Client: My target is a phosphotyrosine protein phosphatase I domain-containing protein from Oomycota. The site mixes nonpolar side chains with charged ones, so how does a minibinder cover the first kind while accommodating the second?

Target sequence: MVGVLFLCLGNICRSPAAEGVFKGLVARDGKMSAYDIDSCGTGGGASNWYKPNGFSYHEGDSADSRMKKEAKKRGYTLSSKSRPLTPEDLRRFDHIICMDSNNVRAVHEAATFWAPSTLRSPRPRSPS

Starting binder: QKDKKKMLKFVKFMKDLFEIFLEVYEKSDDSLSEYDKENYEEVKFFADVFREMEEESRTVEEMKKIIEKLYEEFPDLFGELFDFFFEIIQ

The two are predicted to dock like this:
Amino acid sequence: MVGVLFLCLGNICRSPAAEGVFKGLVARDGKMSAYDIDSCGTGGGASNWYKPNGFSYHEGDSADSRMKKEAKKRGYTLSSKSRPLTPEDLRRFDHIICMDSNNVRAVHEAATFWAPSTLRSPRPRSPS
Amino acid sequence: QKDKKKMLKFVKFMKDLFEIFLEVYEKSDDSLSEYDKENYEEVKFFADVFREMEEESRTVEEMKKIIEKLYEEFPDLFGELFDFFFEIIQ
């Protein structure tokens, strides 16, 4: 089983649509059982979304109604509920697909915060 | 043949995804979000390119040339989606 996580800022537009279209295409191939497919966000604009007691805008919201409508016209159902990326996601999913470079930076920032010195961090350490 | 099948699946994914984005932008009320105008032209371009690729009879090499140009121009989004599809989809 291959884990695939689509990711954008708020998890109400871009990543729910990518999730829904990908799910629809793998279902048409009869391969849904081969994939674990989900989507999430990077806080929706909150600066502390990955920290203890952090806040994530849109959490619990379904996908944008306009996105759901246009996806449905093309045979895709968007059933996601917005949630932030978690440390468990980094363990569980084989591929985390960011929708833009800001998403990539937010993921790296969160990952560094969750496990700073033992990760493959770009942050330099004291020379030995 | 296997590469062409994978390529056409990628084209379908990108076309459908960006057509959804495009229709939402075009059918939005008059108050578009702050970044919508900058993103609209890019979204329209991608939707048009992938729609054409799906509709036209092209060889794998012709499609690769188009995708390589897009990858060079838009490496942030396009590169991750392209690599994902060719690693995962069989």

Consultant: Mutations let us probe that. Every structure and outcome here comes from computational prediction, with nothing measured. We'll call the best design so far the parent sequence, and residues are the binder's unless marked as the target's.

Client: What does Lys9Arg + Phe85Tyr do? Lys9, in helix 1, forms a salt bridge with target Asp29, and Phe85, in helix 4, touches target Phe22.

Consultant: The variant is computed to be neutral and isn't kept. Arg9 preserves the charge and the bridge. Tyr85 loses steady contact, but Ile88 reaches target Phe22, perhaps compensating.

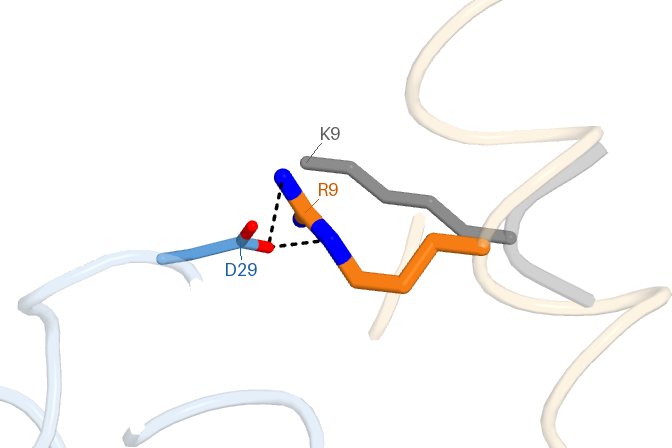
Lys9Arg beside target Asp29, with the old side chain gray, the new one orange and the target blue. Here and below, any dashes link polar atoms that lie close in one sampled model; the text goes by what most predictions agree on, which may be fewer bonds.

Client: And Phe21Leu + Glu87Arg? Phe21, in helix 1, lies against target Arg14 and Met67, while Glu87 grazes target His95.

Consultant: This is also computed to be neutral. Arg87 has no stable partner, and Leu21 keeps both contacts, suggesting they don't require a ring.

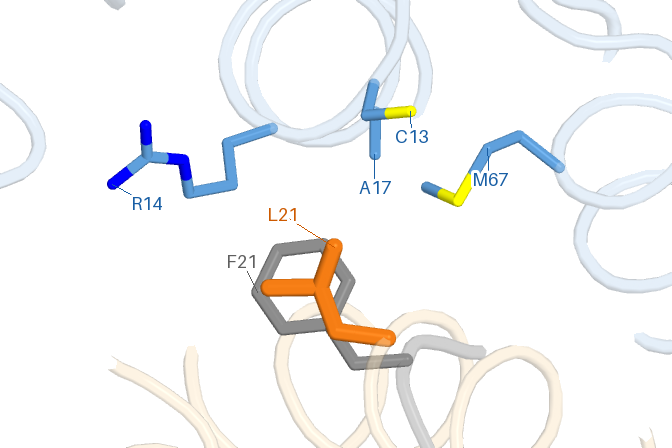
Phe21Leu near target Arg14, Ala17 and Met67.

Client: What about Phe21Tyr + Ile89Leu, changing that same ring and an isoleucine touching target Phe22?

Consultant: The computed effect is neutral. Tyr21 adds a hydrogen bond to the backbone of target Arg14, while Leu89 only brushes target Tyr35. The bond may merely repay the cost of taking a hydroxyl out of water.

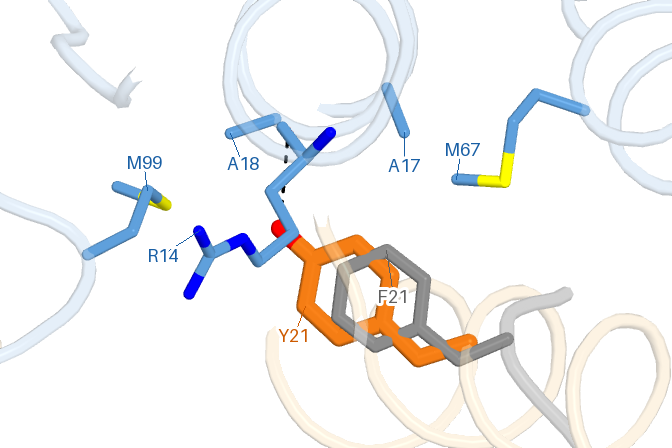
Phe21Tyr near target Arg14, Met67 and Met99.

Client: How about Lys9Phe + Ile88Phe? Lys9 pairs with target Asp29 but sits near target Lys31. Ile88 touches target Val2, Tyr35 and His95, with a backbone hydrogen bond to that tyrosine.

Consultant: The pair is computed to be favorable and becomes the parent sequence. Phe9 covers target Phe22, Leu25 and Val26, while Phe88 retains only target His95. Burying that nonpolar helix face and removing a like-charge neighbor plausibly outweighs the lost bridge, though neither mutation is tested alone.

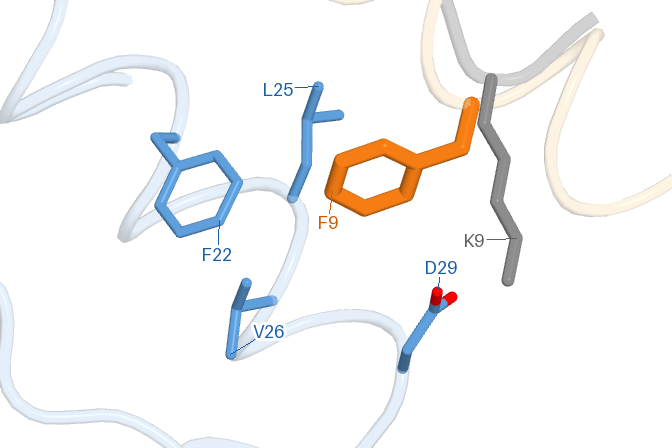
Lys9Phe with target Phe22, Leu25, Val26 and Asp29.

Client: Take Glu23Asp + Phe84Leu. Glu23 rests against the like-charged target Glu70, and Phe84, in helix 4, against target Val4, Phe22, His95 and Ile97.

Consultant: It is computed to be neutral, so the parent sequence stands. Asp23 adds a salt bridge to target Arg74, and Leu84 touches just target Phe6 and Phe22. Gain and loss may cancel.

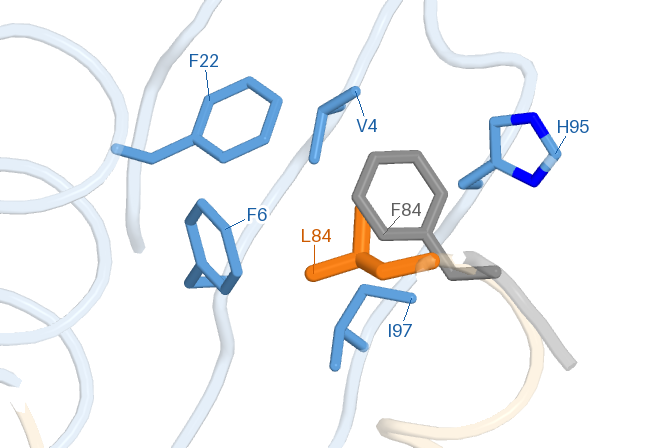
Phe84Leu among target Val4, Phe6, Phe22, His95 and Ile97.

Client: And that leucine within Lys5Asn + Asp36Glu + Phe84Leu? Lys5 is near target Lys31, and loop residue Asp36 pairs with target Arg14.

Consultant: Again the computed result is neutral. Asn5 has no steady contact, Glu36 switches to target Arg66, and Leu84 meets target Val4, Phe6, Phe22 and Ile97. Leucine seems an adequate nonpolar substitute here.

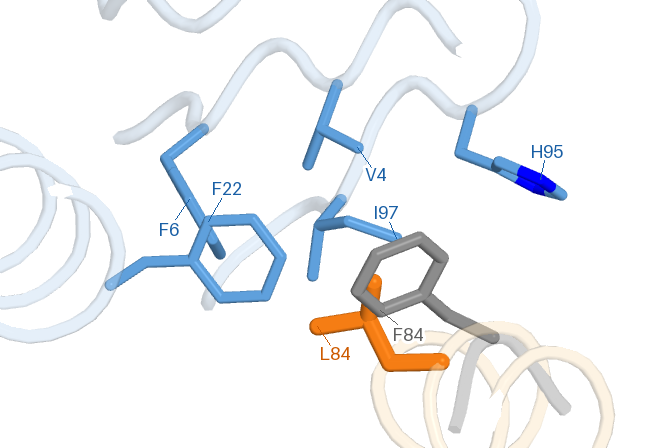
Phe84Leu with target Val4, Phe6, Phe22 and Ile97.

Client: What of Thr59Ser + Glu80Asp? Thr59 is in a loop without a target partner, and Glu80, in helix 4, touches target Ile97.

Consultant: This variant is computed to be neutral and is set aside. Asp80 adds contact with target Cys98 and a hydrogen bond to its backbone, and Glu87 bonds to target His95, apparently without much benefit.

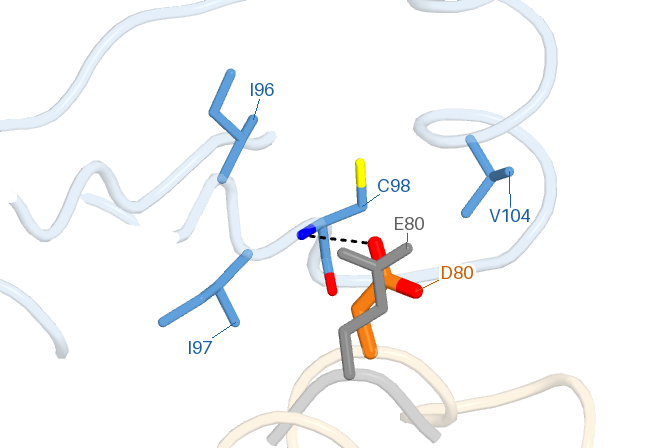
Glu80Asp beside target Ile97 and Cys98.

Client: And Asn39Glu + Lys64Leu + Glu80Asp? Neither Asn39, in helix 2, nor Lys64, in helix 3, steadily touches the target.

Consultant: Together they are computed to be favorable, and all three enter the parent sequence. Asp80 and Glu87 make the same bonds as before, Glu39 grazes target Arg14, and Leu64 has no partner. Since Glu80Asp also appears in a neutral variant, the contacts don't explain the gain.

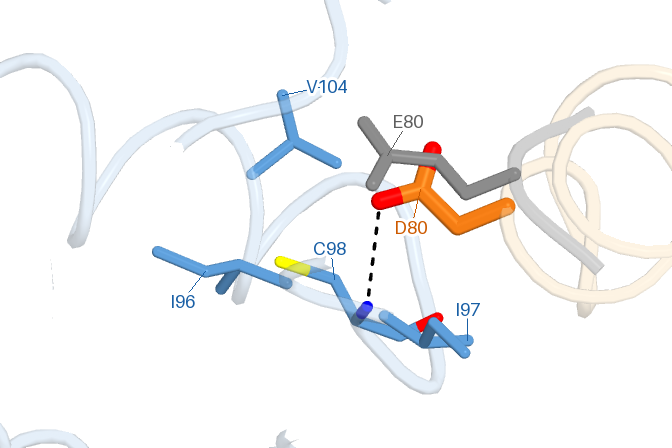
Glu80Asp with target Ile96, Ile97, Cys98 and Val104.

Client: Ser28Glu + Glu87Thr changes two hydrogen-bonding residues: Ser28 bonds to target Arg66, and Glu87 to target His95. What happens?

Consultant: The change is computed to be neutral and isn't adopted. Both bonds go, though Thr87 still touches the histidine, so neither looks essential.

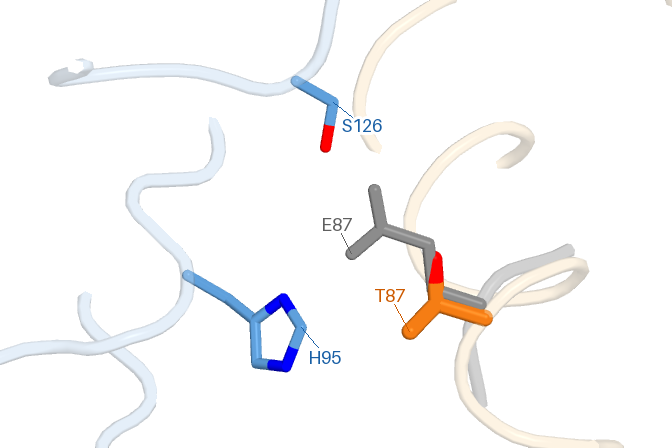
Glu87Thr near target His95 and Ser126.

Client: How does Asp48Lys + Leu77Ile fare? Asp48, in helix 2, has no target partner, and loop residue Leu77 skims target Met99 and Asp100.

Consultant: Its computed effect is neutral. Neither new residue holds a contact, and there was probably little to lose.

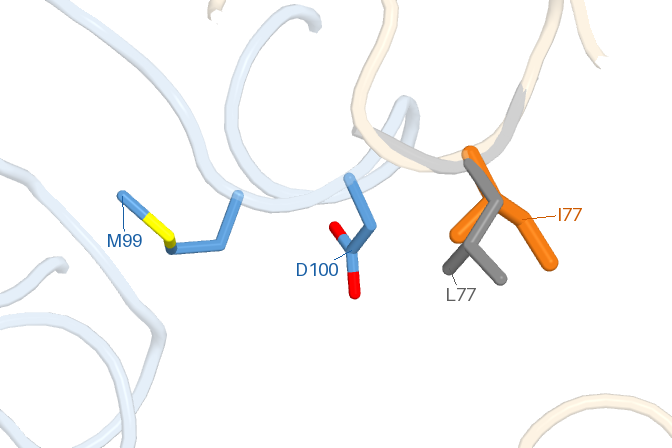
Leu77Ile near target Met99 and Asp100.

Client: Consider Phe13Leu + Glu23Asn + Leu81Val. Phe13, in helix 1, sits among target Phe6, Ala18, Val21, Phe22 and Leu25. Glu23 meets target Glu70, and Leu81 target Ile97 and Met99.

Consultant: That is computed to be unfavorable. Asn23 sheds a repulsion, but Leu13 no longer reaches target Phe6 or Ala18, and Val81 loses target Met99. The smaller side chains probably underfill the nonpolar surface, though their effects can't be separated.

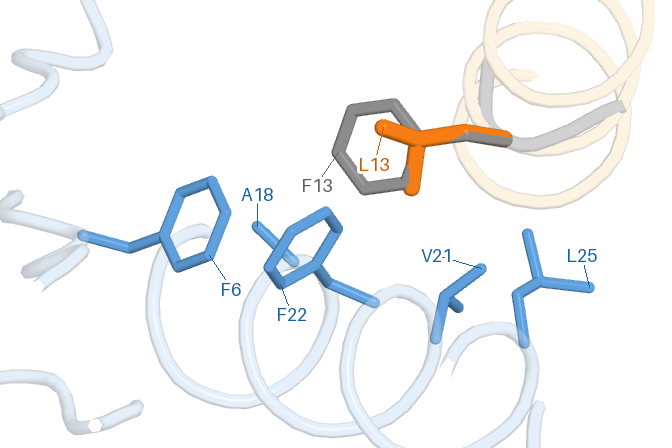
Phe13Leu among target Phe6, Ala18, Val21, Phe22 and Leu25.

Client: And Lys27Gln + Asp80Thr + Phe84Arg? Lys27 pairs with target Glu70, Asp80 bonds to target Cys98, and Phe84 covers the patch around target Val4 and Phe22.

Consultant: The combination is computed to be unfavorable. Gln27 hydrogen-bonds to target Glu70, but Thr80 and Arg84 make only glancing contacts, and Leu81 loses target Ile97. A charge likely suits that nonpolar patch poorly, although all three mutations may contribute.

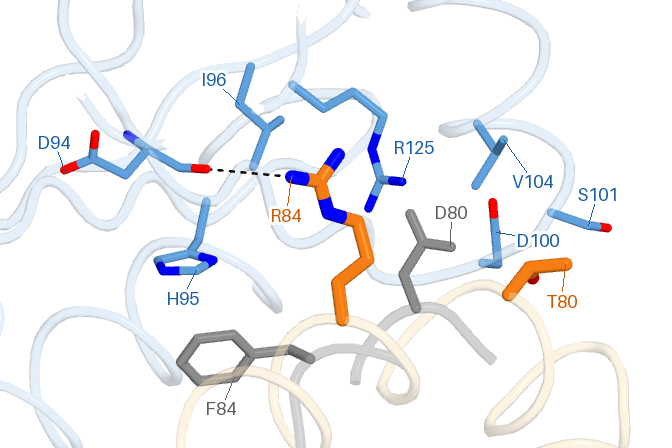
Asp80Thr + Phe84Arg near target Asp94, His95, Asp100 and Ser101, with the old binder overlaid on the new pose.

Client: What about Ser28Glu + Tyr35Ile, both in loops? Ser28 bonds to target Arg66, and the binder's Tyr35 has no lasting contact.

Consultant: They are computed to be neutral. Ile35 stays unengaged, and Glu28 forms a salt bridge with the same arginine, seemingly an even trade.

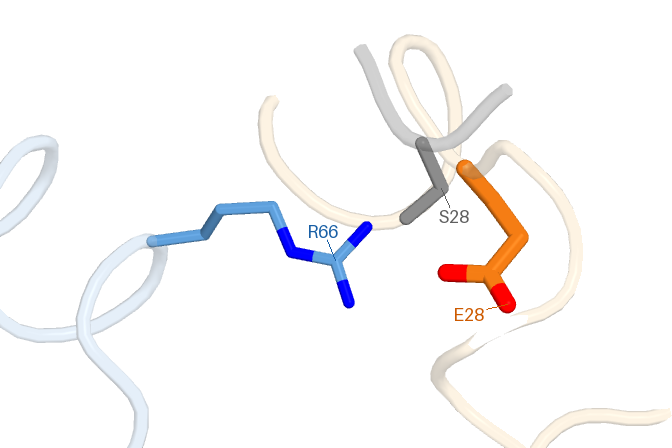
Ser28Glu beside target Arg66.

Client: And Asp76Trp + Phe78Arg? In the loop before helix 4, Asp76 lightly touches target Asp100 and Ser101, and Phe78 brushes target Met99.

Consultant: Here the computed result is unfavorable. Trp76 rests on target Asp100 and Arg78 finds no partner, while Asp80 loses target Cys98 and Leu81 loses target Met99. The loop may help position helix 4.

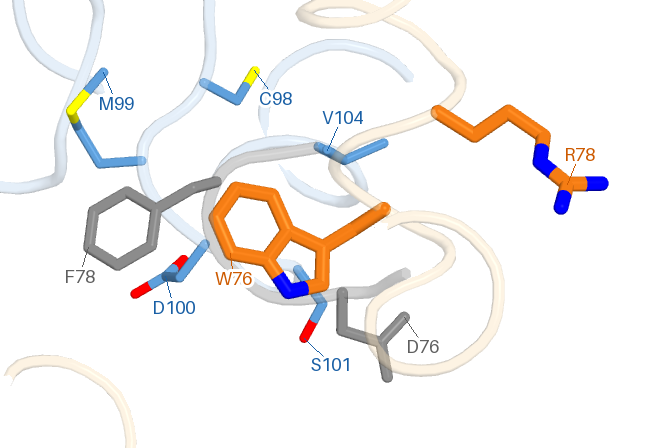
Asp76Trp + Phe78Arg near target Cys98, Met99 and Asp100, with the old binder overlaid on the new pose.

Client: What follows from Ile20Ala + Phe21Lys? Ile20, in helix 1, lies against target Glu70, Ala71 and Arg74, and Phe21 against target Arg14 and Met67.

Consultant: This pair is computed to be unfavorable. Ala20 keeps only target Glu70, and Glu19 loses its salt bridge to target Arg74. Lys21 retains both contacts but brings positive charge beside an arginine. Lost bulk, added charge or both could be responsible.

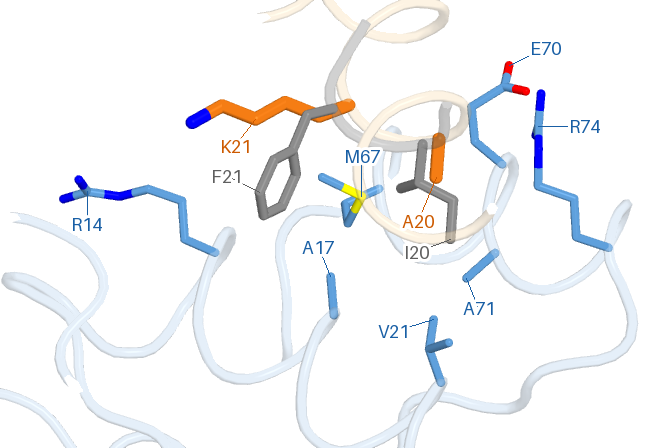
Ile20Ala + Phe21Lys with target Arg14, Met67, Glu70, Ala71 and Arg74.

Client: How about Lys27Glu + Ser31Glu? Lys27 pairs with target Glu70 near target Lys73, and loop residue Ser31 has no partner.

Consultant: The variant is computed to be neutral. Glu31 stays free, and Glu27 pairs with target Lys69 while lying near target Glu70. This mixed patch seems to offer either charge both attraction and repulsion.

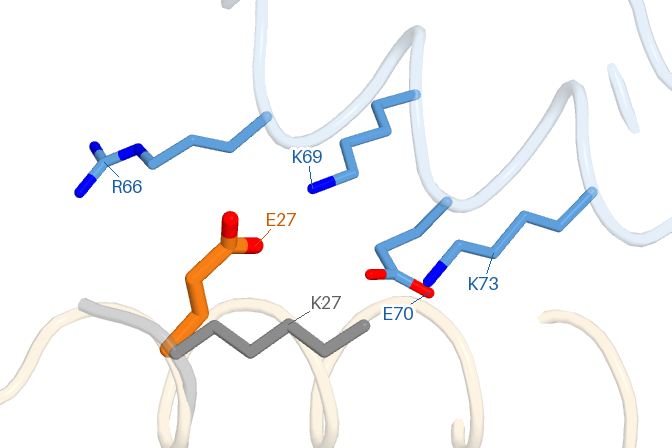
Lys27Glu among target Arg66, Lys69, Glu70 and Lys73.

Client: And Phe9Glu + Ile20Thr? Phe9 covers target Phe22, Leu25 and Val26, and Ile20 spans target Glu70, Ala71 and Arg74.

Consultant: It is computed to be strongly unfavorable. Glu9 gives up the nonpolar contacts and sits near the like-charged target Asp29, while Thr20 loses target Arg74. Making both positions polar probably costs burial, with repulsion adding to the penalty.

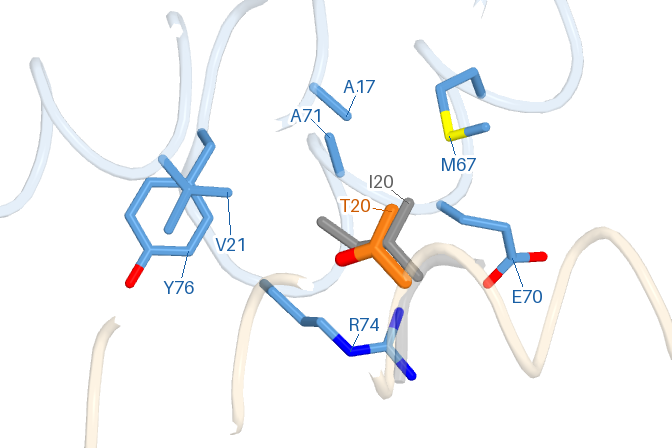
Ile20Thr near target Met67, Glu70, Ala71 and Arg74.

Client: What about Phe9Leu + Ile20Met + Leu81Tyr? It changes those same two residues, plus the leucine on target Ile97 and Met99.

Consultant: These mutations are computed to be unfavorable. Met20 additionally reaches target Ala17, Val21 and Met67, but Leu9 loses target Phe22 and Val26. Tyr81 loses target Met99 and takes over Asp80's bond to the target Cys98 backbone. Those losses may outweigh methionine's reach, whose own effect is unknown.

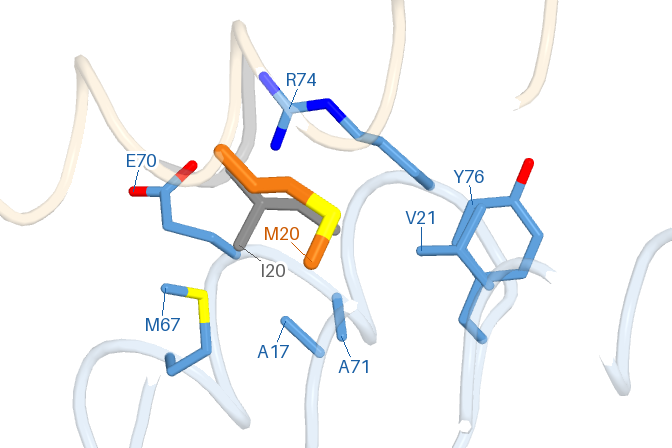
Ile20Met among target Ala17, Val21, Met67, Glu70, Ala71 and Arg74.

Client: Which design comes out best overall?

Consultant: The predictions favor the one carrying Lys9Phe + Asn39Glu + Lys64Leu + Glu80Asp + Ile88Phe, whose interface is modelled with confidence.

Final binder: QKDKKKMLFFVKFMKDLFEIFLEVYEKSDDSLSEYDKEEYEEVKFFADVFREMEEESRTVEEMLKIIEKLYEEFPDLFGDLFDFFFEFIQ

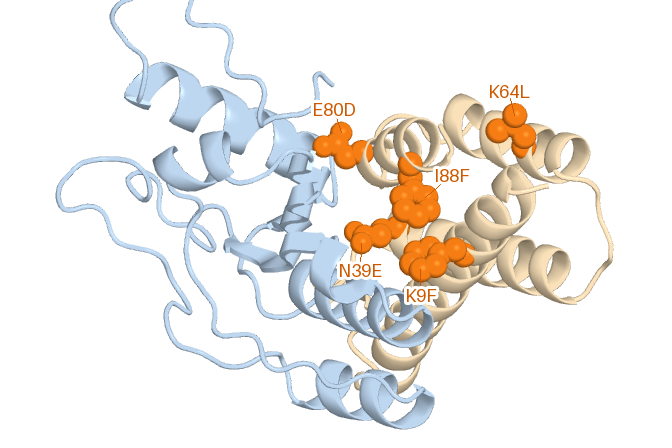
The final complex, with the target pale blue, the binder pale orange and the mutated side chains as orange spheres.

Client: So what does this target want from a binder?

Consultant: The predictions favor nonpolar bulk on helices 1 and 4. Phenylalanines at 9 and 13 cover the target helix bearing Phe22 and Leu25, Ile20 fits against target Ala71 and Arg74, and Leu81 meets target Ile97 and Met99. Position 84 accepts phenylalanine or leucine, and position 21 accepts either of those or tyrosine. Asp80 suits the backbone of target Cys98, without a clear benefit of its own, and polar positions 27, 28 and 87 tolerate change.

The predictions argue against charge at 9, 21 or 84, smaller side chains at 9, 13, 20 or 81, and drastic changes to the loop at 76 and 78. Because the mutations come in groups, each of these preferences is an inference.